Engineer: An arginine on a target loop sits between an aspartate and a tyrosine of our antibody Fv. The target is an FeS cluster biogenesis domain-containing protein from Bacillaceae.

Target sequence: MVFEISQSAANFYKNEFDLQNNEAIRLFVRGAEGFFLGVEKGELEQEAHIFEMNGVKFFINENDLWHFEGKKLDFCSKSEAMILS

Starting design: VH: QVQLVQSGAEVKKPGSSVKVSCKASGGFFLIYAISWVRQAPGQGLEYLGWIDPLMDTEKYNEKFKGRVTITADKSTSTAYMELSSLRSEDTAVYYCARGPEFSEYLNGLEYWGQGTMVTVSS VL: DVVMTQSPLSLPVTLGQPASISCRSSQSLLDKDGDYLLYWFQQRPGQSPRRLIYKASNRSSGVPDRFSGSGSGTDFTLKISRVEAEDVGVYYCMQDLQFPYTFGQGTKLEIK

Predicted complex (target, then binder):
Amino acid sequence: MVFEISQSAANFYKNEFDLQNNEAIRLFVRGAEGFFLGVEKGELEQEAHIFEMNGVKFFINENDLWHFEGKKLDFCSKSEAMILS
Amino acid sequence: QVQLVQSGAEVKKPGSSVKVSCKASGGFFLIYAISWVRQAPGQGLEYLGWIDPLMDTEKYNEKFKGRVTITADKSTSTAYMELSSLRSEDTAVYYCARGPEFSEYLNGLEYWGQGTMVTVSS
Amino acid sequence: DVVMTQSPLSLPVTLGQPASISCRSSQSLLDKDGDYLLYWFQQRPGQSPRRLIYKASNRSSGVPDRFSGSGSGTDFTLKISRVEAEDVGVYYCMQDLQFPYTFGQGTKLEIK
């Protein structure tokens, strides 16, 4: 599994979600068509894939991996846009 | 507290365009999609499309055949819906709506604007 | 498009009595996470819609506990255990599993 989260993306979500020590950020695909980045606080599942950046844990459950494979999540502060490419 | 405040009522002639604004306050504008829904007088609800300001993406209901354009201005936390080539059947109240705080979903339509009446008449 | 069909379309109810509104979808609303992406909205006369229920059975914040949602697959129900005067309005179900997102026709609840 190749997936990257930039430092700027991790910092954006760290600031927005006010995470506690045992909390992580779930990245997921919403709906059958898979067109949205879903983001929420969540608990890790046994088969989740874990990514850590700048002290923030992110996880992607097995059913969501296809959407993230080979991509990078990056926040561009100038445009204030989150990019998954 | 999340609030969505829409622009005022408009009366338009057929063939013209209307642009309705939806200003968000009391929450994080960037991480939530803004949806647009309309309701013709005495009728039900019809979904027009959404914009995701954080991902800089949008999607439109094909029923409107490219007549609808949804945009956002991040610096003012304002979303816009423009409907062109107006017809009398476009007479409706237009709503913007947003999903819940810290939700796993882009939609869910928890917060609604007050609605904007658009009347199309000759 | 996913077709959402409500019944009844008109629902006169005596104050203090229960009410039940049915919504049926043309396909399963089950998502990959085991949730049903079905929502209920209330629209009081002259007001914007207000979300009552999300993901079939979860009450939105500030919604009285006399409102409850249930169902699975393609069949869903909104129940009001004891109807109050403030419950007058039109109730809509909605799905957001498949774009374009679609609403039921609405059920007008009236006090008889």

Analyst: The structures and binding changes all come from computation, not measurement. Numbering is sequential along each chain. Binder residues carry VH or VL, and unmarked ones, like that arginine, Arg30, belong to the target.

Engineer: True or false: VH F102G costs some binding.

Analyst: False; predicted binding is retained. This CDR-H3 phenylalanine only grazes Glu16, and glycine makes no lasting contact, so there seems little to lose. The parent sequence stays.

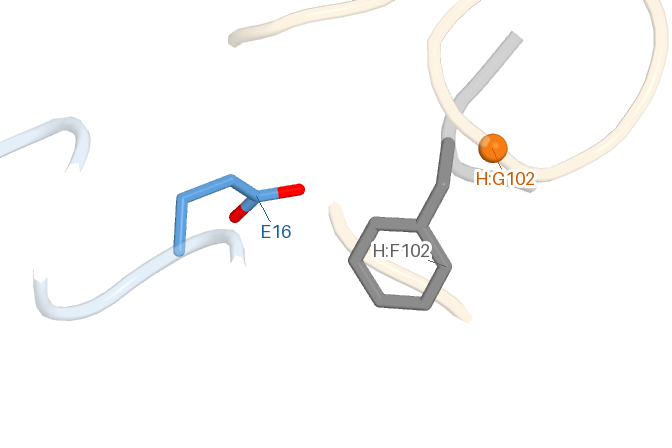
VH F102G near Glu16, with the old side chain gray, the new one orange and target residues blue. Each close-up shows one of several predicted models, with close polar atoms joined by dashes; a bond that most other predictions lack is treated as absent in the text.

Engineer: If VH M55V is made, does binding suffer?

Analyst: Yes, predicted binding suffers. The CDR-H2 methionine rests against Leu37 and Met82. Shorter, branched valine may not reach them, though the variant has no reliable pose to show this.

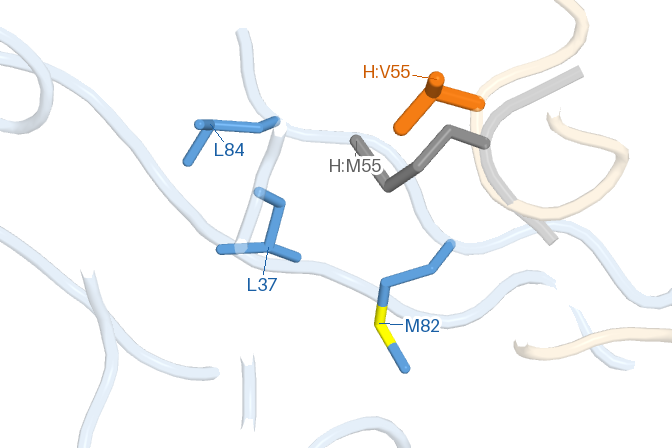
VH M55V laid onto the earlier pose, with Leu37, Met82 and Leu84.

Engineer: Should I prioritize VH P53T?

Analyst: No; expected binding falls sharply. This CDR-H2 proline only brushes Glu80, so contacts don't explain the loss, and the variant's placement is uncertain. Proline's rigid ring may hold the loop in shape.

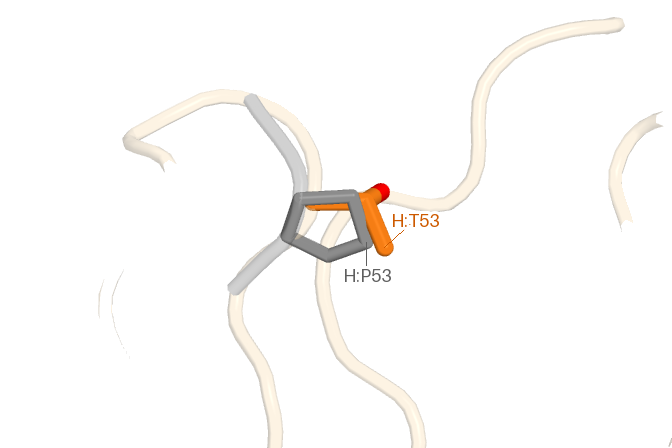
VH P53T, with no target residue close enough to draw.

Engineer: What is the impact of VH L54M?

Analyst: Computed binding strength decreases. The CDR-H2 leucine nestles among Phe12, Phe75 and Met82, sharing a backbone hydrogen bond with Met82. Flexible methionine may fit this hydrophobic patch less snugly, but its pose is unresolved.

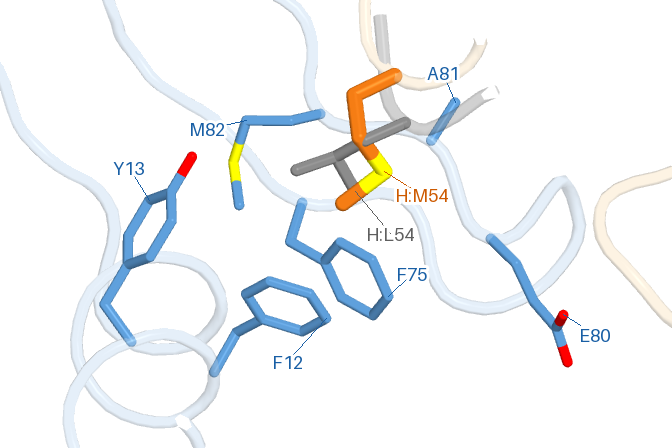
VH L54M among Phe12, Tyr13, Phe75 and Met82.

Engineer: True or false: VH L30N with VL D96G costs binding.

Analyst: True, the predicted loss is large. The CDR-H1 leucine lies against Glu80, and the CDR-L3 aspartate forms a salt bridge with Arg30. No dependable pose emerges, and either the altered packing or the missing charge could be responsible.

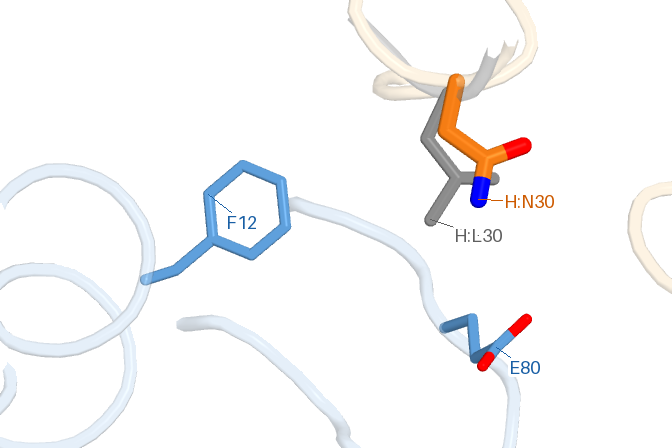
VH L30N laid onto the earlier pose, with Phe12 and Glu80.

Engineer: Would binding suffer with VH F28S?

Analyst: No, modelled binding improves greatly. In CDR-H1, phenylalanine leans on Glu16, whereas serine hydrogen-bonds to it. A polar partner probably suits this helix's carboxylate better than a hydrophobic ring does. This variant becomes the parent sequence.

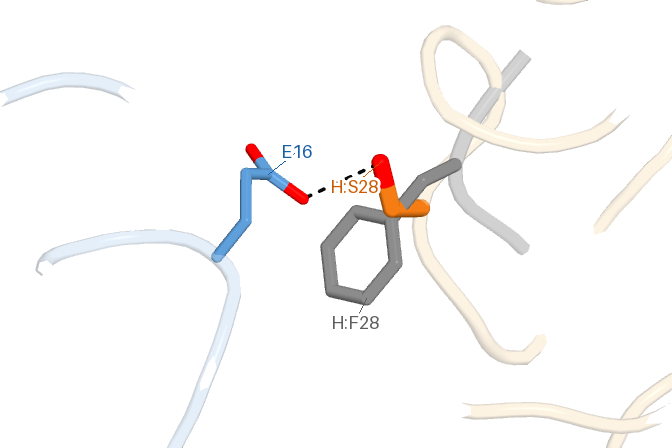
VH F28S beside Glu16.

Engineer: Does VH L54Y with VL D33Y deserve priority?

Analyst: No; predicted binding falls steeply. The leucine contacts Phe12, Tyr13, Phe75 and Met82, while the CDR-L1 aspartate pairs with Arg26, despite the like charge of nearby Asp64. The tyrosines may crowd the patch and forfeit the salt bridge, but the pose is uncertain and their effects can't be separated.

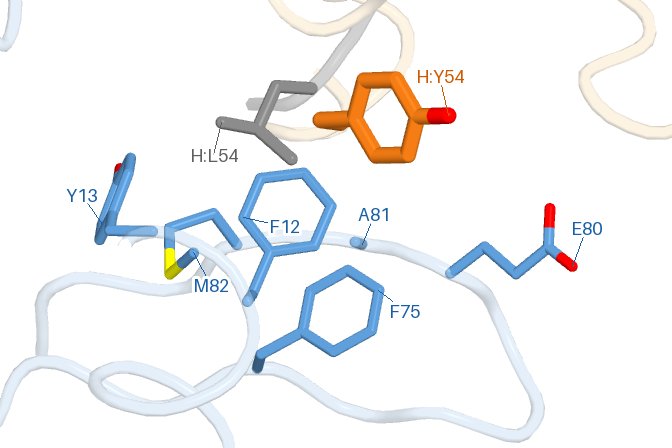
VH L54Y among Phe12, Tyr13, Phe75 and Met82.

Engineer: Identify the impact of VH K59Q with VL Q98Y.

Analyst: Predicted binding strength increases. In CDR-H2, a lysine that now only skims Glu33 gives way to glutamine against Phe36. In CDR-L3, glutamine against Glu33 becomes tyrosine against Ala32. VH Phe102 also gains a backbone hydrogen bond with Lys41. Either mutation may improve the fit to the target loop, and both enter the parent sequence.

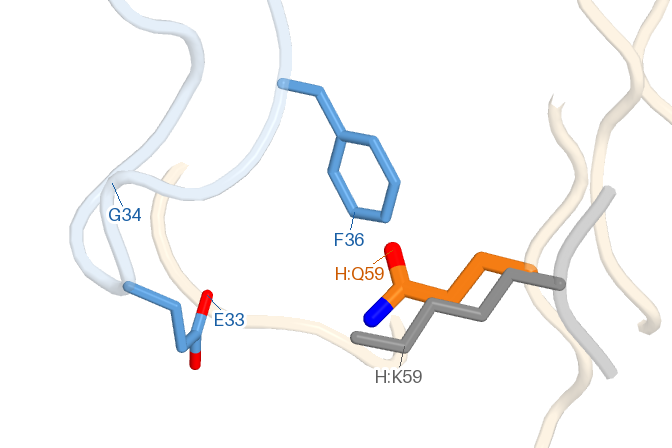
VH K59Q with Glu33, Gly34 and Phe36.

Engineer: True or false: VH Y105A sacrifices binding.

Analyst: False; computed binding is about the same. Alanine gives up this CDR-H3 tyrosine's contact with Arg30, and the backbone bond between VH Phe102 and Lys41 disappears. Neither seems essential here. The parent sequence keeps tyrosine.

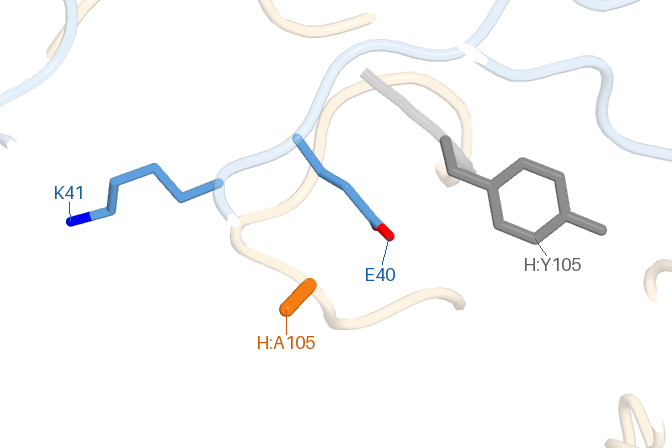
VH Y105A near Glu40 and Lys41, with the old binder laid onto the new pose.

Engineer: If VH E104N is made, does binding suffer?

Analyst: No, it is predicted to improve. The CDR-H3 glutamate touches Val39 and shares a backbone hydrogen bond with it. Asparagine keeps that bond, adds hydrogen bonds to the backbone of Leu37 and Val39, and sits against Gly38. Its amide can donate as well as accept, which probably suits this strand. VH Leu54 also gains contact with Ala81, and VH Ser103 with Glu40. This is the new parent sequence.

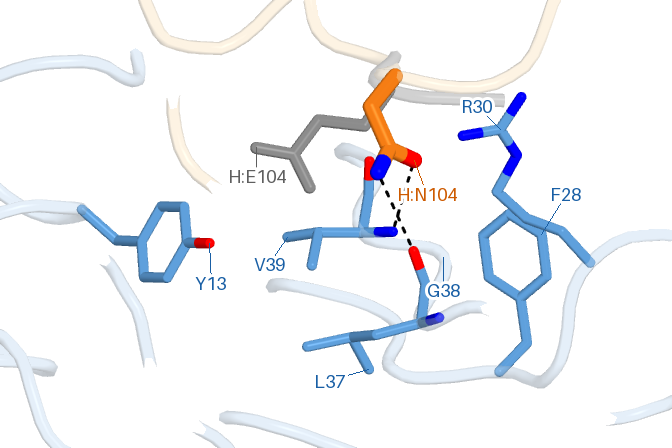
VH E104N beside Leu37, Gly38 and Val39.

Engineer: Should I prioritize VH S103I?

Analyst: No; expected binding falls. The CDR-H3 serine fits against Glu40 and hydrogen-bonds to it, while isoleucine hardly meets it. The missing hydroxyl is a plausible cause, though contacts with Ala81, Phe36 and Asn63 also drop away elsewhere.

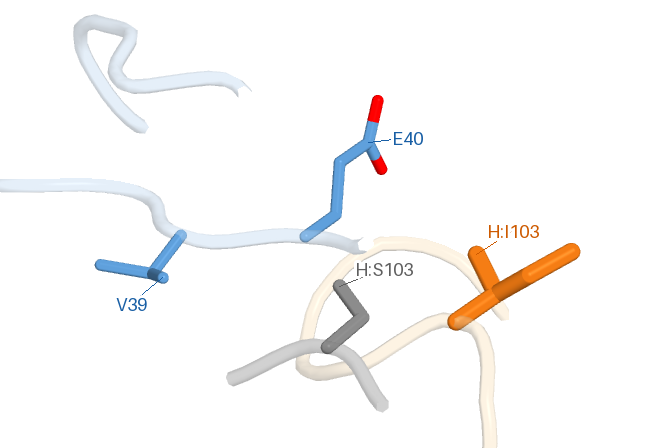
VH S103I with Val39 and Glu40.

Engineer: How does VL Y98F affect binding strength?

Analyst: It is essentially unaffected in the prediction. Both rings rest on Ala32, so the hydroxyl looks dispensable. The parent sequence stays.

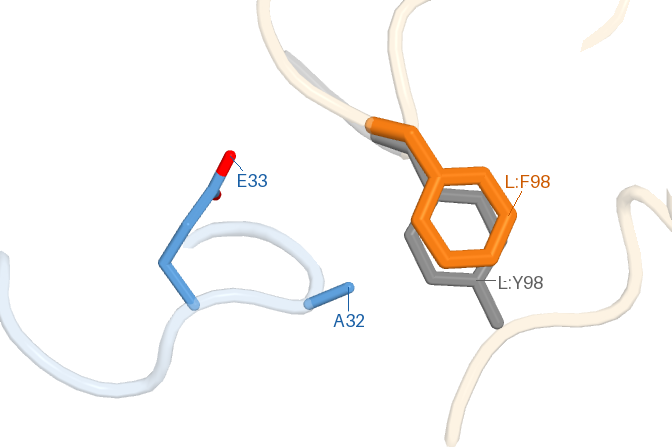
VL Y98F with Ala32 and Glu33.

Engineer: True or false: VH S103K with VL L97M costs binding.

Analyst: True, modelled binding drops. In CDR-L3, methionine preserves leucine's packing and backbone bond with Ala32. Lysine, despite its complementary charge, loses serine's hydrogen bond to Glu40, and a salt bridge between VH Asp52 and Arg30 also goes. That suggests lysine is the problem, although this variant doesn't isolate it.

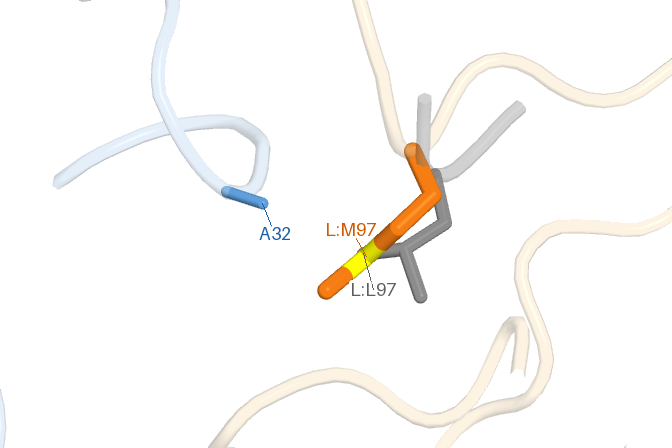
VL L97M beside Ala32.

Engineer: Would binding suffer with VH A33W and VH L54F together?

Analyst: Yes, predicted binding suffers badly. The CDR-H1 alanine scarcely reaches Arg30, while tryptophan meets Phe36. Phenylalanine keeps leucine's partners and adds Glu80. However, VH Asp52 loses its salt bridge with Arg30, and VH Thr57 and VH Gln59 leave Phe36. Extra bulk at either position may displace useful neighbors.

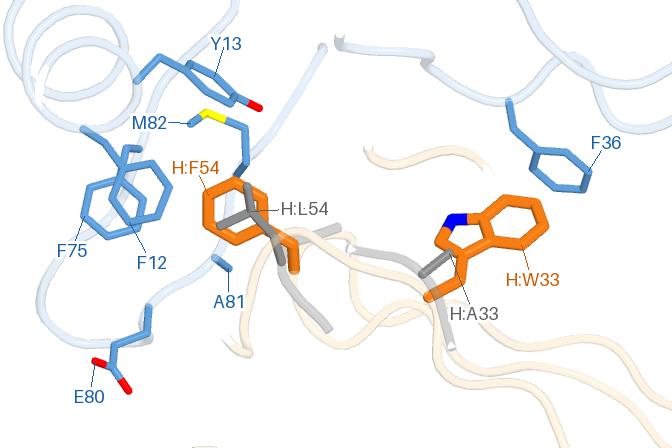
VH L54F and VH A33W with Phe12, Tyr13, Phe36, Phe75 and Met82.

Engineer: Is VH S28H with VL Y98M worth prioritizing?

Analyst: Not particularly; computed binding is about level. Histidine hydrogen-bonds to Glu16 as serine does, adding packing and a bond to its backbone. Methionine only grazes Ala32 and Glu33, giving up tyrosine's firmer contact. The effects may cancel or both be small, and neither mutation is kept.

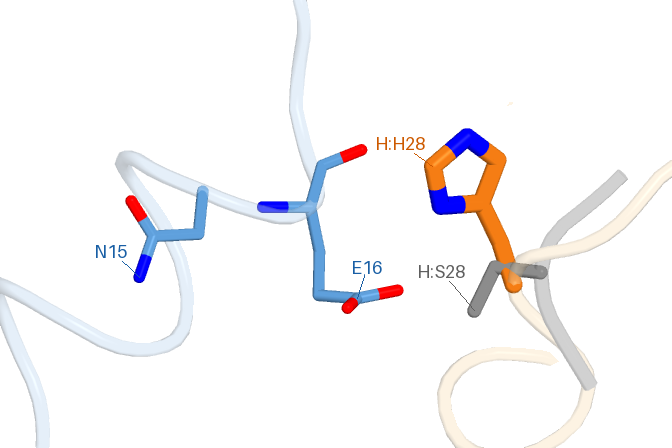
VH S28H with Asn15 and Glu16.

Engineer: What is the impact of VH L106I?

Analyst: Predicted binding strength is much the same. Although this CDR-H3 leucine touches Phe36 in the starting design, neither it nor isoleucine holds a stable contact now, which probably explains the tolerance. Leucine stays.

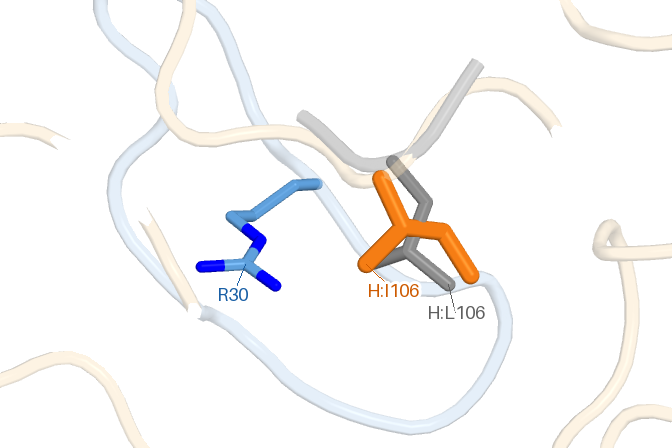
VH L106I near Arg30.

Engineer: True or false: VL Y98L gives up binding.

Analyst: False; expected binding holds. Leucine touches Ala32 more lightly than tyrosine does, and VL Leu97 loses its backbone bond there, so these contacts appear to contribute little. The parent sequence is unchanged.

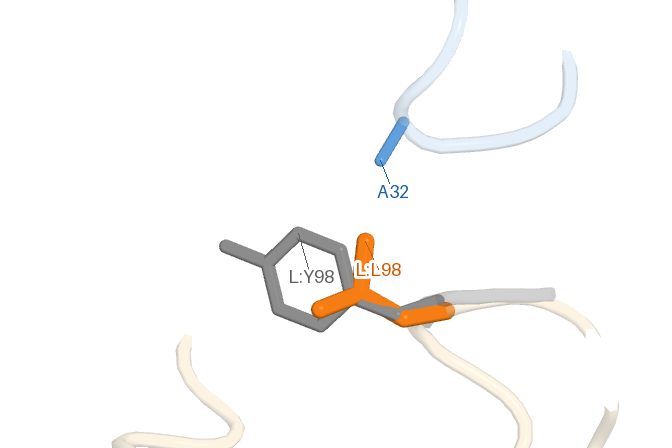
VL Y98L beside Ala32.

Engineer: Which variant ranks best overall?

Analyst: The one carrying VH F28S, VH K59Q, VH E104N and VL Q98Y. Its interface is confidently modelled, and its predicted binding is far better than the starting design's.

Final sequence: VH: QVQLVQSGAEVKKPGSSVKVSCKASGGSFLIYAISWVRQAPGQGLEYLGWIDPLMDTEQYNEKFKGRVTITADKSTSTAYMELSSLRSEDTAVYYCARGPEFSNYLNGLEYWGQGTMVTVSS VL: DVVMTQSPLSLPVTLGQPASISCRSSQSLLDKDGDYLLYWFQQRPGQSPRRLIYKASNRSSGVPDRFSGSGSGTDFTLKISRVEAEDVGVYYCMQDLYFPYTFGQGTKLEIK

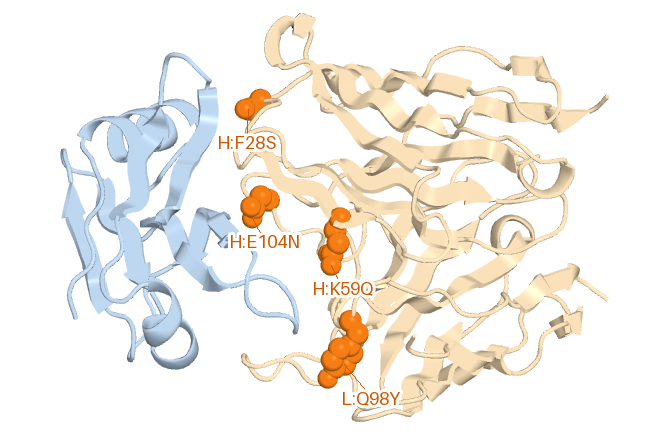
The final complex, with the target pale blue, the binder pale orange and side chains that differ from the start as orange spheres.

Engineer: So what does this target want from a binder?

Analyst: The predictions favor a closely fitted hydrophobic CDR-H2: VH Leu54 in the patch of Phe12, Tyr13, Phe75 and Met82, VH Met55 against Leu37 and Met82, and VH Pro53 probably shaping the loop. They also favor polar hydrogen-bonding side chains, with VH Ser28 for Glu16, VH Ser103 for Glu40 and VH Asn104 for the strand backbone around Val39.

VH Gln59 and VL Tyr98 are favored as a pair, although VL position 98 tolerates other hydrophobic residues, as do VH positions 105 and 106. Keeping the aspartates facing Arg26 and Arg30 and avoiding large rings at VH positions 33 and 54 looks prudent, but that evidence comes only from combined mutations. Single mutations argue against threonine at VH 53, methionine at VH 54, valine at VH 55, and hydrophobic side chains at VH 28 or VH 103, where the target offers a glutamate.